Scientist: The target is an ATP-cone domain-containing protein from Candidatus Curtissbacteria, possibly just one domain of it. The site is a helical surface, and the binder is a 126-residue nanobody.

Target sequence: MRLQVIKRDSSVEDFDQDKIARVVTAAGLKPSEGLDLAIRIGQWVQILEKSQITTYALREKIIEELQKVNPTVTQFYSQYEKQKDASS

Starting binder: QVQLVESGGGLVQAGGSLRLSCAASGRTSSIQLTGWFRQAPGKEREIVGAILASGGFTYYADSVRGRVTISRDYAQNTVYLQMNSLKPEDTAVYYCAALVGLLSSGSLKPSSFDYWGQGTQVTVSS

In silico complex, binder last:
């Protein structure tokens, strides 16, 4: 809630841990794996001790954690995120 | 420090419903995940489900999926476990637990949770 994510268009949104769990589960992780990953991302954010990060930095960390769990799901997630960037 | 107190357990007929409460106090803002676990006689403690503190994302074990709902009251720092269509095999001591530290494994095991309540007995009679 306290961390802001700076998007490519310079707008900001709140860090949304629940969204991370939903997105990675939709990409193919089991719900338990999605929950675990979302918690790890939240803990990483706390360690940073920053008030803002970019969507690029956040996506890179999600990809890093996904690769440890399921490389195939990582590929699907990466392709989907690239398509979102191209359409904006 | 986080303190957790379960309540709402009791004796219920098969097919019945029961709502358990987990009241949290202390440094409750440090809680990242609240889980419900149960331990039947002669068995190991197993996860029933969990809810993220930041929102409402929930996980449910297959053995209870479709029959339980976890919800939260932010104002009272309380997490609920609503159980419906109860079966004799749901008989167990039910525990709530809070994760505040680093996740040490890739699964929702009891060892990942830092604080535990004392447990509340649920007994489902046939």
């Amino acid at each position: 809630m306290r961390l802001q994510v700076i998007k490519r268009d310079s707008s900001v949104e709140d860090f949304d841990q629940d969204k991370i769990a939903r997105v990675v589960t939709a990409a193919g992780l089991k719900p338990s794996e999605g929950l675990d990953l979302a918690i790890r991302i939240g803990q990483w954010v706390q360690i940073l001790e920053k008030s803002q990060i970019t969507t690029y930095a956040l996506r890179e960390k999600i990809i890093e954690e996904l690769q440890k769990v399921n490389p195939t799901v990582t590929q699907f997630y990466s392709q989907y995120e690239k398509q979102k960037d191209a359409s904006s | 420090q986080v303190q957790l107190v379960e309540s709402g357990g009791g004796l219920v007929q098969a097919g019945g419903s029961l709502r358990l409460s987990c009241a949290a106090s202390g440094r409750t803002s440090s809680i990242q995940l609240t889980g419900w676990f149960r331990q039947a006689p002669g068995k190991e403690r197993e996860i029933v489900g969990a809810i993220l503190a930041s929102g409402g994302f929930t996980y449910y074990a297959d053995s209870v999926r479709g029959r339980v709902t976890i919800s939260r009251d932010y104002a009272q720092n309380t997490v609920y476990l609503q159980m419906n269509s109860l079966k004799p095999e749901d008989t167990a001591v039910y525990y709530c637990a809070a994760l505040v530290g680093l996740l040490s494994s890739g699964s929702l095991k009891p060892s990942s949770f830092d604080y535990w309540g004392q447990g509340t007995q649920v007994t489902v009679s046939s």

How do they meet?

Colleague: Every structure and outcome here is a computed prediction, not a measurement. Numbering runs sequentially along each chain, without an antibody scheme.

Target Leu35 and Ile39 form a hydrophobic patch, covered by binder Leu33 in CDR1 and Leu52 in CDR2. Also in CDR2, Ser54 hydrogen-bonds to target Gln17 and Asp18, and the backbones of Gly55, Gly56 and Phe57 bond to that same aspartate. Binder Phe57 lies against target Ala21, Arg22 and Leu35. CDR3 reaches along the target helix from Asp36 to Gln43.

Scientist: Each variant carries swaps in the best binder so far, which we'll call the reference. If we introduce Y59S in CDR2, should we expect an improvement?

Colleague: Yes, a large one is predicted, so this becomes the reference. The tyrosine rests against target Pro31 and Ser32. Serine keeps the proline contact and hydrogen-bonds to the Ser32 backbone, while binder Gln32 gains a bond to target Gln43. A small polar residue may let the surfaces settle closer together.

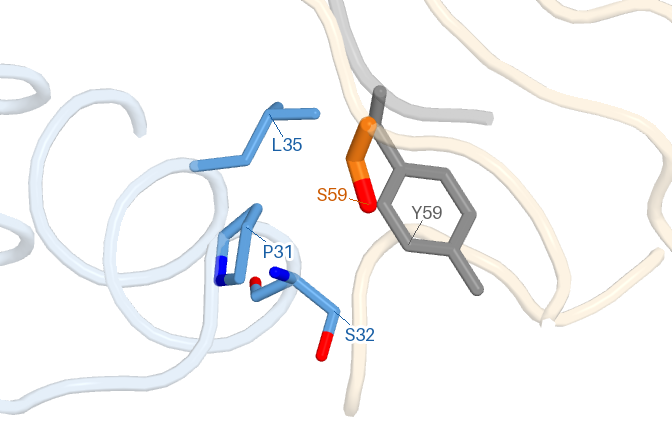
Y59S beside target Pro31, Ser32 and Leu35, with the old side chain gray, the new one orange and target residues blue. Here and below, any dashes link polar atoms that lie close in one sampled model; some don't hold up in repeat predictions, and the text doesn't count them.

Scientist: Do L102N and S107R, both in CDR3, improve binding?

Colleague: No, predicted binding is far worse. Binder Leu102 leans on target Gln43, and binder Ser107 bonds to target Asp36 through both backbone and side chain. Their replacements only graze those partners, so arginine yields no salt bridge despite its complementary charge. Either swap could be responsible.

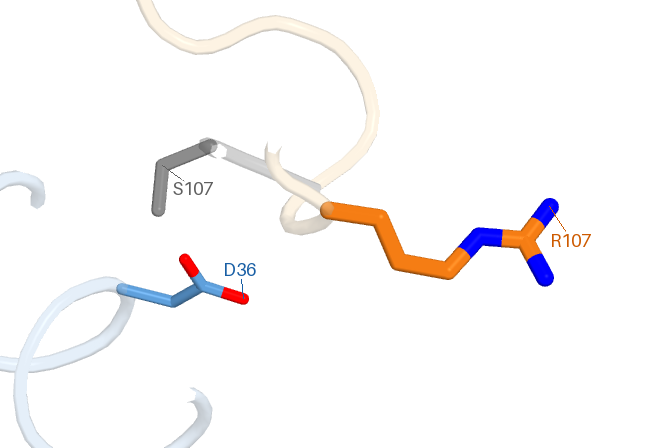
S107R near target Asp36, with the old binder overlaid on the new pose.

Scientist: Up, down, or flat: binding after G55D in CDR2?

Colleague: Sharply down, in the prediction. The glycine backbone bonds to target Asp18, whereas the variant cannot be placed reliably. Aspartate may repel Asp18, or this turn may need glycine's flexibility and lack of bulk.

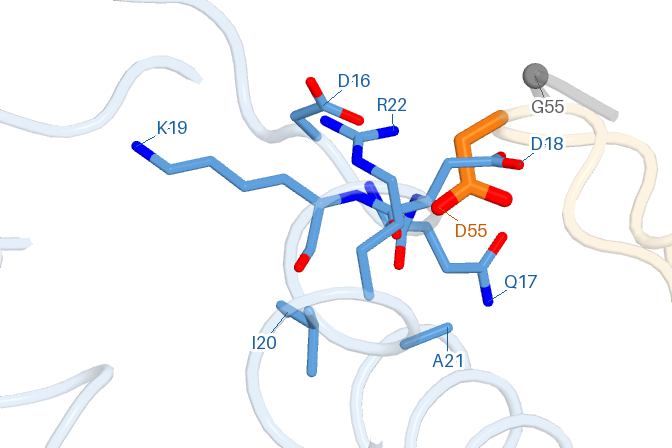
G55D overlaid on the earlier pose, near target Asp16 through Arg22.

Scientist: With Q32N in CDR1 and F57L in CDR2, should we expect a better binder?

Colleague: No, expect a large decline. In the reference, binder Gln32 bonds to target Gln43, and binder Phe57 nestles among target Asp18, Ala21, Arg22, Pro31 and Leu35. The variant has no dependable binding arrangement. A shorter amide and a missing ring could each contribute.

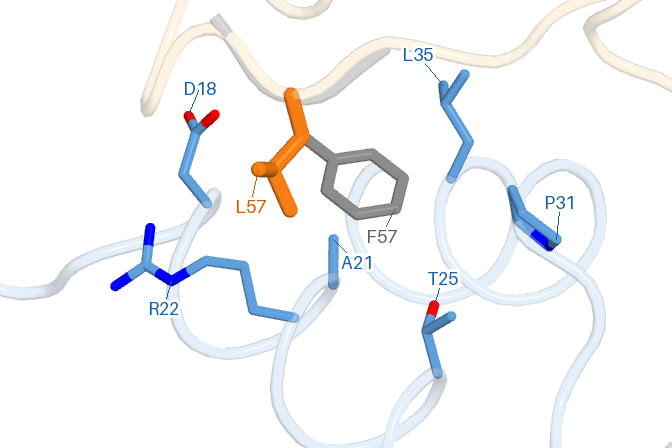
F57L overlaid on the earlier pose, among target Asp18, Ala21, Arg22, Pro31 and Leu35.

Scientist: Does pairing L52M with S54Y in CDR2 improve binding?

Colleague: No, it is predicted to weaken it. Like leucine, methionine touches target Asp18 and Leu35, but it trades Ile39 for Gln17 and Ala38. Tyrosine loses serine's hydrogen bonds to target Gln17 and Asp18, perhaps because its hydroxyl sits too far out. The two effects can't be separated.

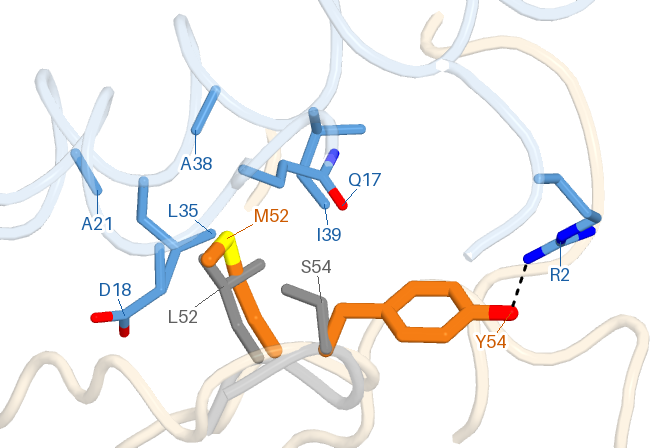
L52M and S54Y with target Gln17, Asp18, Leu35, Ala38 and Ile39.

Scientist: Up, down, or flat after L33F in CDR1 and S105K in CDR3?

Colleague: Modelled binding goes down. In the reference, binder Leu33 touches target Leu35, and phenylalanine reaches Ile39 as well. However, binder Leu52 loses target Leu35, and binder Ser107 loses its backbone bond to target Asp36, so the ring may displace its neighbours. Binder position 105 only skims target Arg40 either way, though lysine brings a like charge near it.

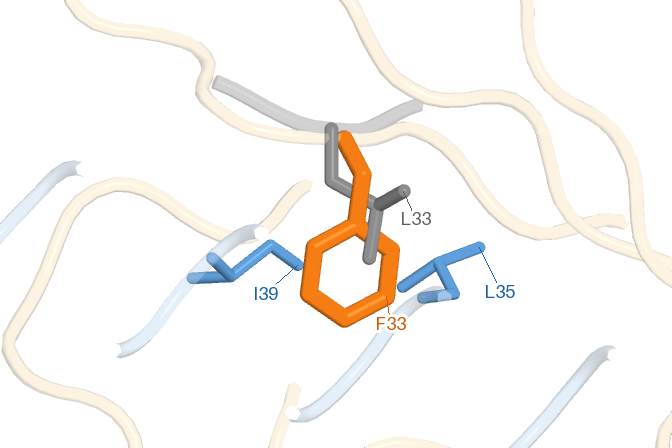
L33F beside target Leu35 and Ile39.

Scientist: If we introduce G101Q in CDR3, should the binder improve?

Colleague: No, expect a decline. Glycine's backbone bonds to target Gln43, while glutamine makes no lasting contact. Binder Gln32 also loses its bond to Gln43. Adding a side chain probably disturbs how the loops gather around that residue.

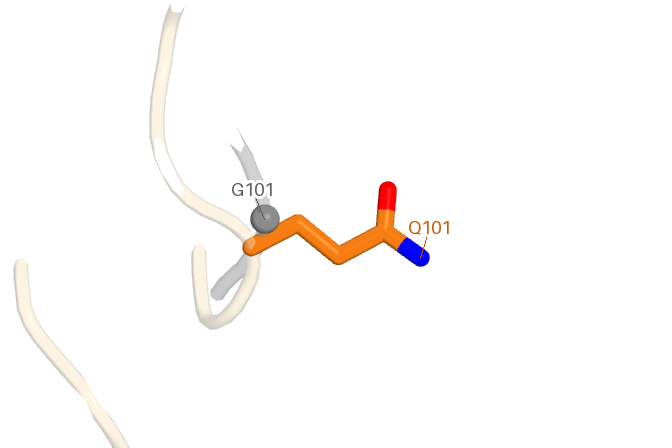
G101Q, with no target residue close enough to be drawn.

Scientist: Does F57Q alone improve binding?

Colleague: No, the prediction is worse. Glutamine keeps the backbone bond to target Asp18 and most of the ring's neighbours, but loses target Pro31. Binder Ser59 settles against target Ser32 and Leu35, while binder Leu33 leaves Leu35. A flexible polar chain likely fills this largely nonpolar spot less well than a flat ring.

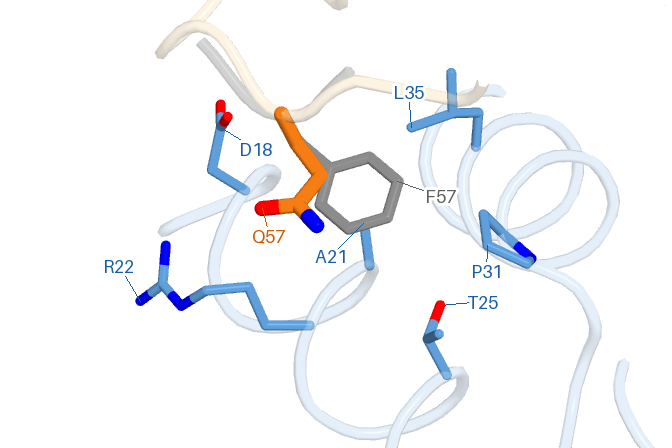
F57Q among target Asp18, Ala21, Arg22, Pro31 and Leu35.

Scientist: And F57I: up, down, or flat?

Colleague: Far down, as computed. Phenylalanine bridges the target's Ala21 and Leu35 surfaces, but with isoleucine no convincing complex emerges. Hydrophobicity alone seems insufficient, and the ring's shape and reach probably matter.

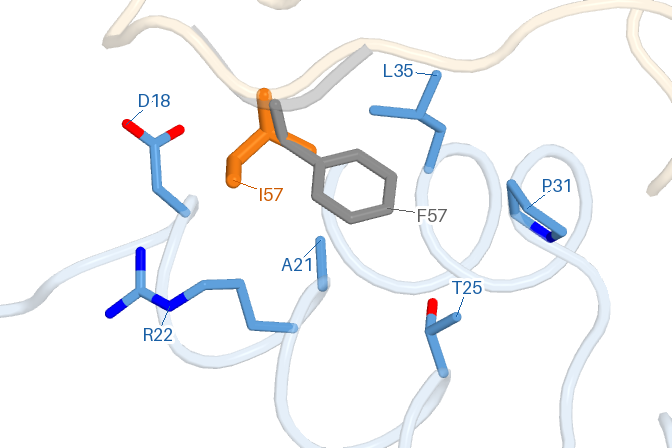
F57I with target Ala21, Arg22, Thr25, Pro31 and Leu35.

Scientist: Should we expect a gain from L33K with G55V?

Colleague: No, expect a steep decline. Binder Leu33 touches target Leu35 and binder Gly55 bonds to target Asp18, but the variant's placement is too uncertain to describe new contacts. Lysine may bring charge onto the hydrophobic patch, and valine may strain the glycine turn.

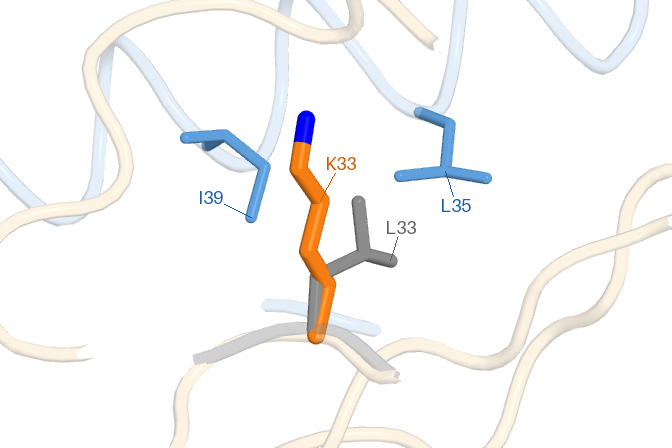
L33K overlaid on the earlier pose, beside target Leu35 and Ile39.

Scientist: Do G56R and S59Y in CDR2 improve binding?

Colleague: No, predicted binding is much worse. Arginine preserves glycine's backbone bond to target Asp18. Tyrosine rests on target Pro31 and Ser32 but gives up serine's bond to the Ser32 backbone. Undoing the earlier gain could explain the drop, although arginine may add to it.

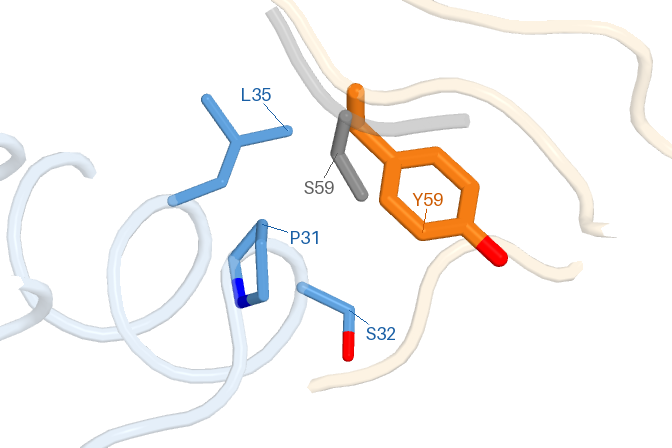
S59Y beside target Pro31, Ser32 and Leu35.

Scientist: Up, down, or flat: binding after L52S?

Colleague: Down by a wide margin, in the model. Binder Leu52 lies against target Asp18, Leu35 and Ile39, and with serine the binder finds no clear position. A small polar side chain presumably leaves the hydrophobic patch poorly covered.

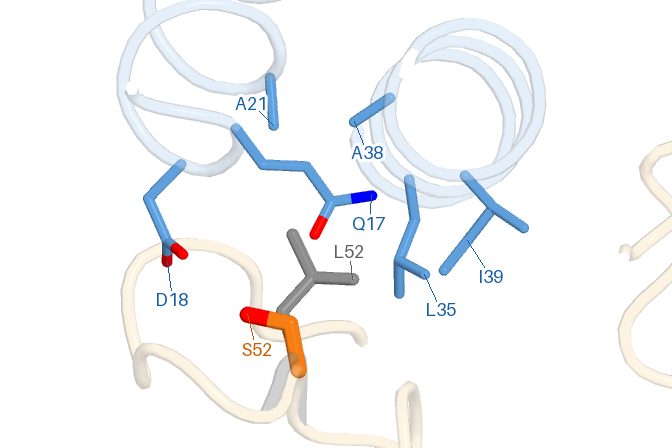
L52S overlaid on the earlier pose, with target Asp18, Leu35 and Ile39.

Scientist: If we combine F57V and S107H, should the binder improve?

Colleague: No, a large decline is expected. Valine retains the backbone bond to target Asp18 but misses Ala21 and Pro31, which the ring reaches. Histidine loses serine's bonds to target Asp36, only brushing it and Glu33. Target Leu35 gains binder Ser59 as a neighbour but loses binder Leu33. Both swaps remove contacts, so both may cost something.

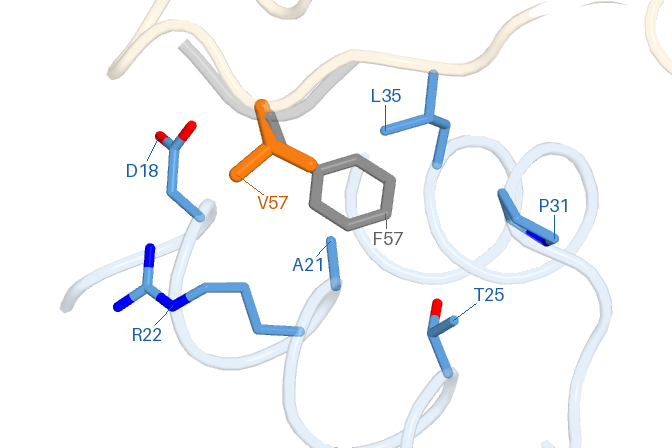
F57V among target Asp18, Ala21, Arg22, Pro31 and Leu35.

Scientist: Does S54M in CDR2 with L103G in CDR3 help binding?

Colleague: No, it is predicted to hurt. Methionine lacks the hydroxyl that bonds to target Gln17 and Asp18. Binder Leu103 lies along target Asp36, Ile39 and Arg40, with a backbone bond to Gln43, whereas glycine hardly meets even Gln43. Binder Leu102 picks up target Gln46, but binder Gln32 loses its bond to target Gln43.

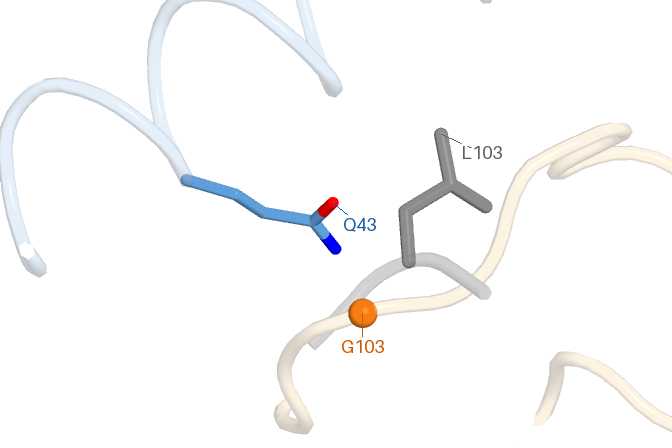
L103G near target Gln43, with the old binder overlaid on the new pose.

Scientist: Up, down, or flat for S54N together with L99N in CDR3?

Colleague: The prediction is strongly down. Asparagine, though polar, fails to keep binder Ser54's bonds to target Gln17 and Asp18. Binder position 99 goes from grazing target Gln43 to no consistent contact, and binder Gly106 gains a backbone bond to target Asp36. The leucine might support the loop's shape, but contacts alone don't explain so large a drop.

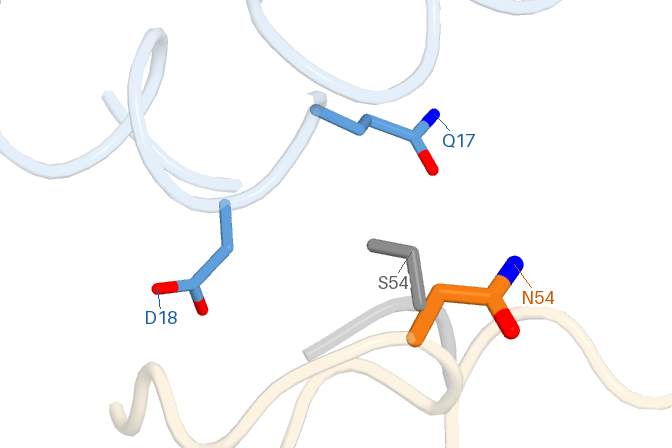
S54N beside target Gln17 and Asp18.

Scientist: Should we expect improvement from F57Q with G101L?

Colleague: No, expect a large decline. In the reference, these positions make backbone bonds to target Asp18 and Gln43 respectively, and the variant has no trustworthy placement. F57Q alone is less damaging, which suggests that replacing the glycine adds a penalty.

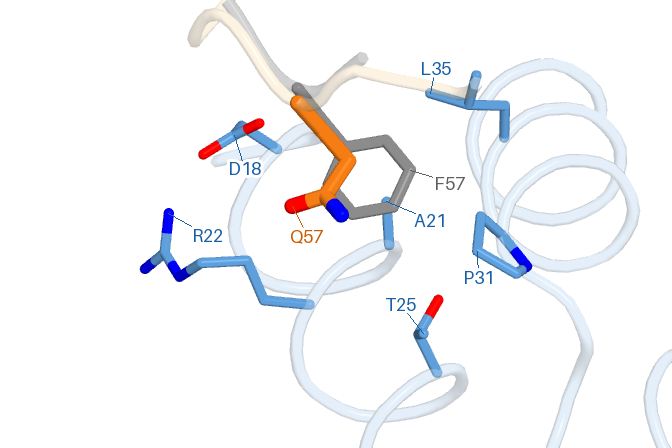
F57Q with target Asp18, Ala21, Arg22, Pro31 and Leu35.

Scientist: Do S104W and L108Y in CDR3 improve binding?

Colleague: Yes, predicted binding improves, and both join Y59S in the reference. Binder Ser104 has no stable contact, but tryptophan covers target Ile39, hydrogen-bonds to Asp36 and bonds through its backbone to Gln43. Binder Leu108 touches only target Ser32, while tyrosine adds Leu35 and hydrogen bonds to the target backbone at Ser32 and Asp36.

Nearby contacts shift too. Binder Leu103 gives up target Ile39 and its bond to Gln43, and binder Ser107 loses its backbone bond to target Asp36. Binder Ser59 and Leu102 gain packing against target Ser32 and Gln46 respectively. Aromatics with polar groups seem to suit this mixed surface, though neither swap can take the credit alone.

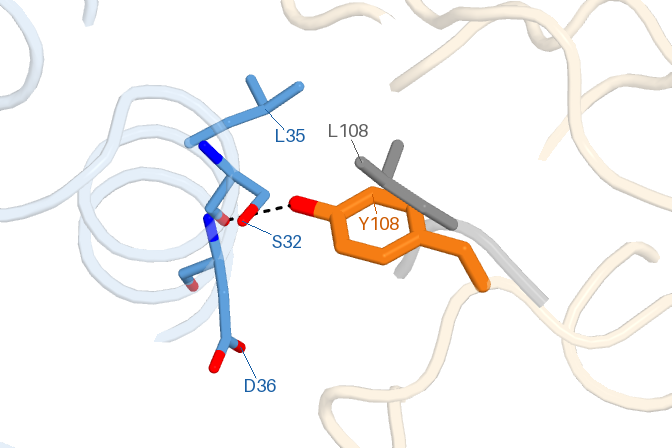
L108Y beside target Ser32, Leu35 and Asp36.

Scientist: Up, down, or flat after F57Y and Y108R?

Colleague: Far down, by prediction. Binder Tyr57 adds hydrogen bonds to target Thr25 and the Pro31 backbone, and binder Ser54 and Gly55 regain bonds to target Asp18. Binder Arg108 forms a salt bridge with target Asp36 but loses Leu35, while binder Trp104 loses its bond to Asp36. The contacts don't readily explain the drop. Stripping water from the new polar groups may cost more than their bonds return.

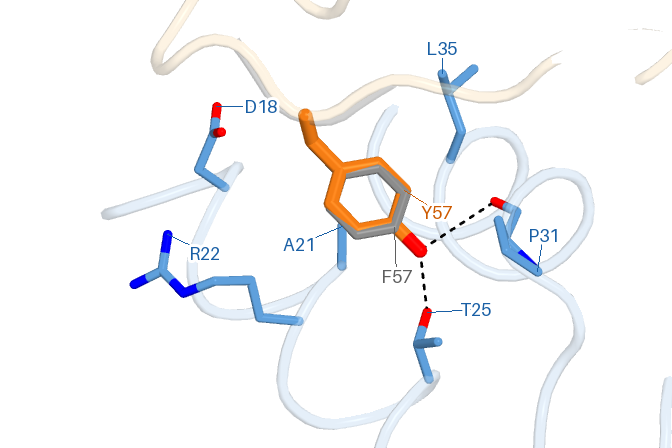
F57Y among target Asp18, Arg22, Thr25, Pro31 and Leu35.

Scientist: If we introduce L52S into this reference, should we expect improvement?

Colleague: No, expect a large decline again. Leucine here contacts target Gln17, Asp18, Leu35 and Ile39, and serine leaves the binder's position unresolved. The CDR3 aromatics apparently cannot make up for losing it.

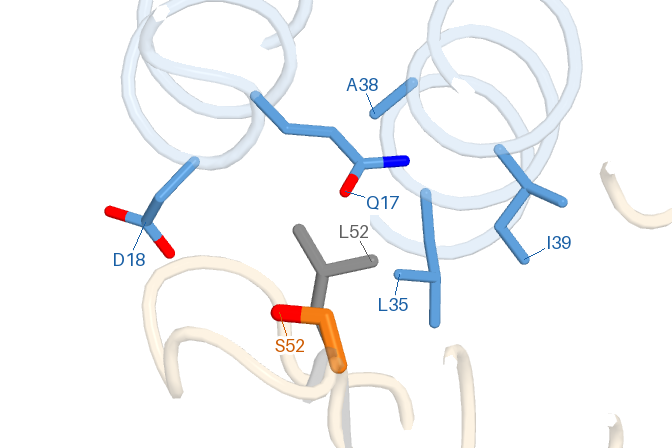
L52S overlaid on the earlier pose, with target Gln17, Asp18, Leu35 and Ile39.

Scientist: Which design is best overall?

Colleague: The one carrying Y59S, S104W and L108Y. It is predicted to bind far better than the start, with a confidently modelled interface.

Final binder: QVQLVESGGGLVQAGGSLRLSCAASGRTSSIQLTGWFRQAPGKEREIVGAILASGGFTSYADSVRGRVTISRDYAQNTVYLQMNSLKPEDTAVYYCAALVGLLWSGSYKPSSFDYWGQGTQVTVSS

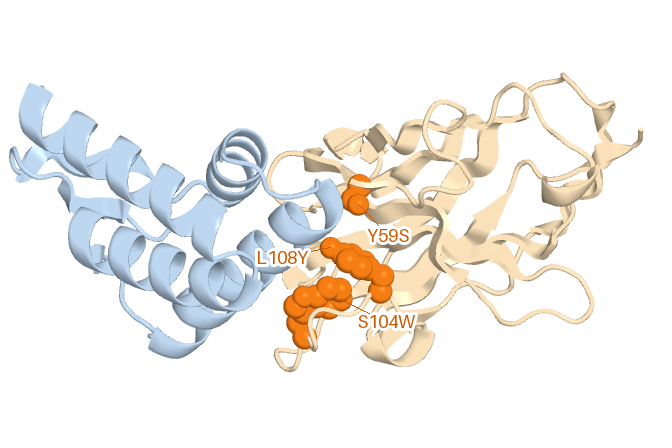
The final complex, with the target pale blue, the binder pale orange and the side chains from Y59S, S104W and L108Y as orange spheres.

Scientist: So what does this target want from a binder?

Colleague: The predictions favor hydrophobic cover over target Leu35 and Ile39, surrounded by hydrogen bonds. The clearest evidence, from single swaps in the binder, supports leucine at 52 on that patch, a phenylalanine ring at 57 between the helices, a small serine at 59 bonding to the target Ser32 backbone, and glycine at 101 beside target Gln43. Binder Gly55 is also favored, although it has no steady contact in the final complex.

Paired swaps give less specific support for the binder's hydrogen-bonding aromatics Trp104 and Tyr108 around target Asp36, and for keeping binder Gln32, Leu33, Ser54 and Leu102.

The predictions disfavor a small polar residue at binder position 52, losing the ring at 57, returning to tyrosine at 59, and adding side chains to those glycines. Every variant that adds a charged residue fares worse, though most carry another swap too. Extra hydrogen bonds or a salt bridge are no guarantee of a predicted gain, so preserve the hydrophobic fit first.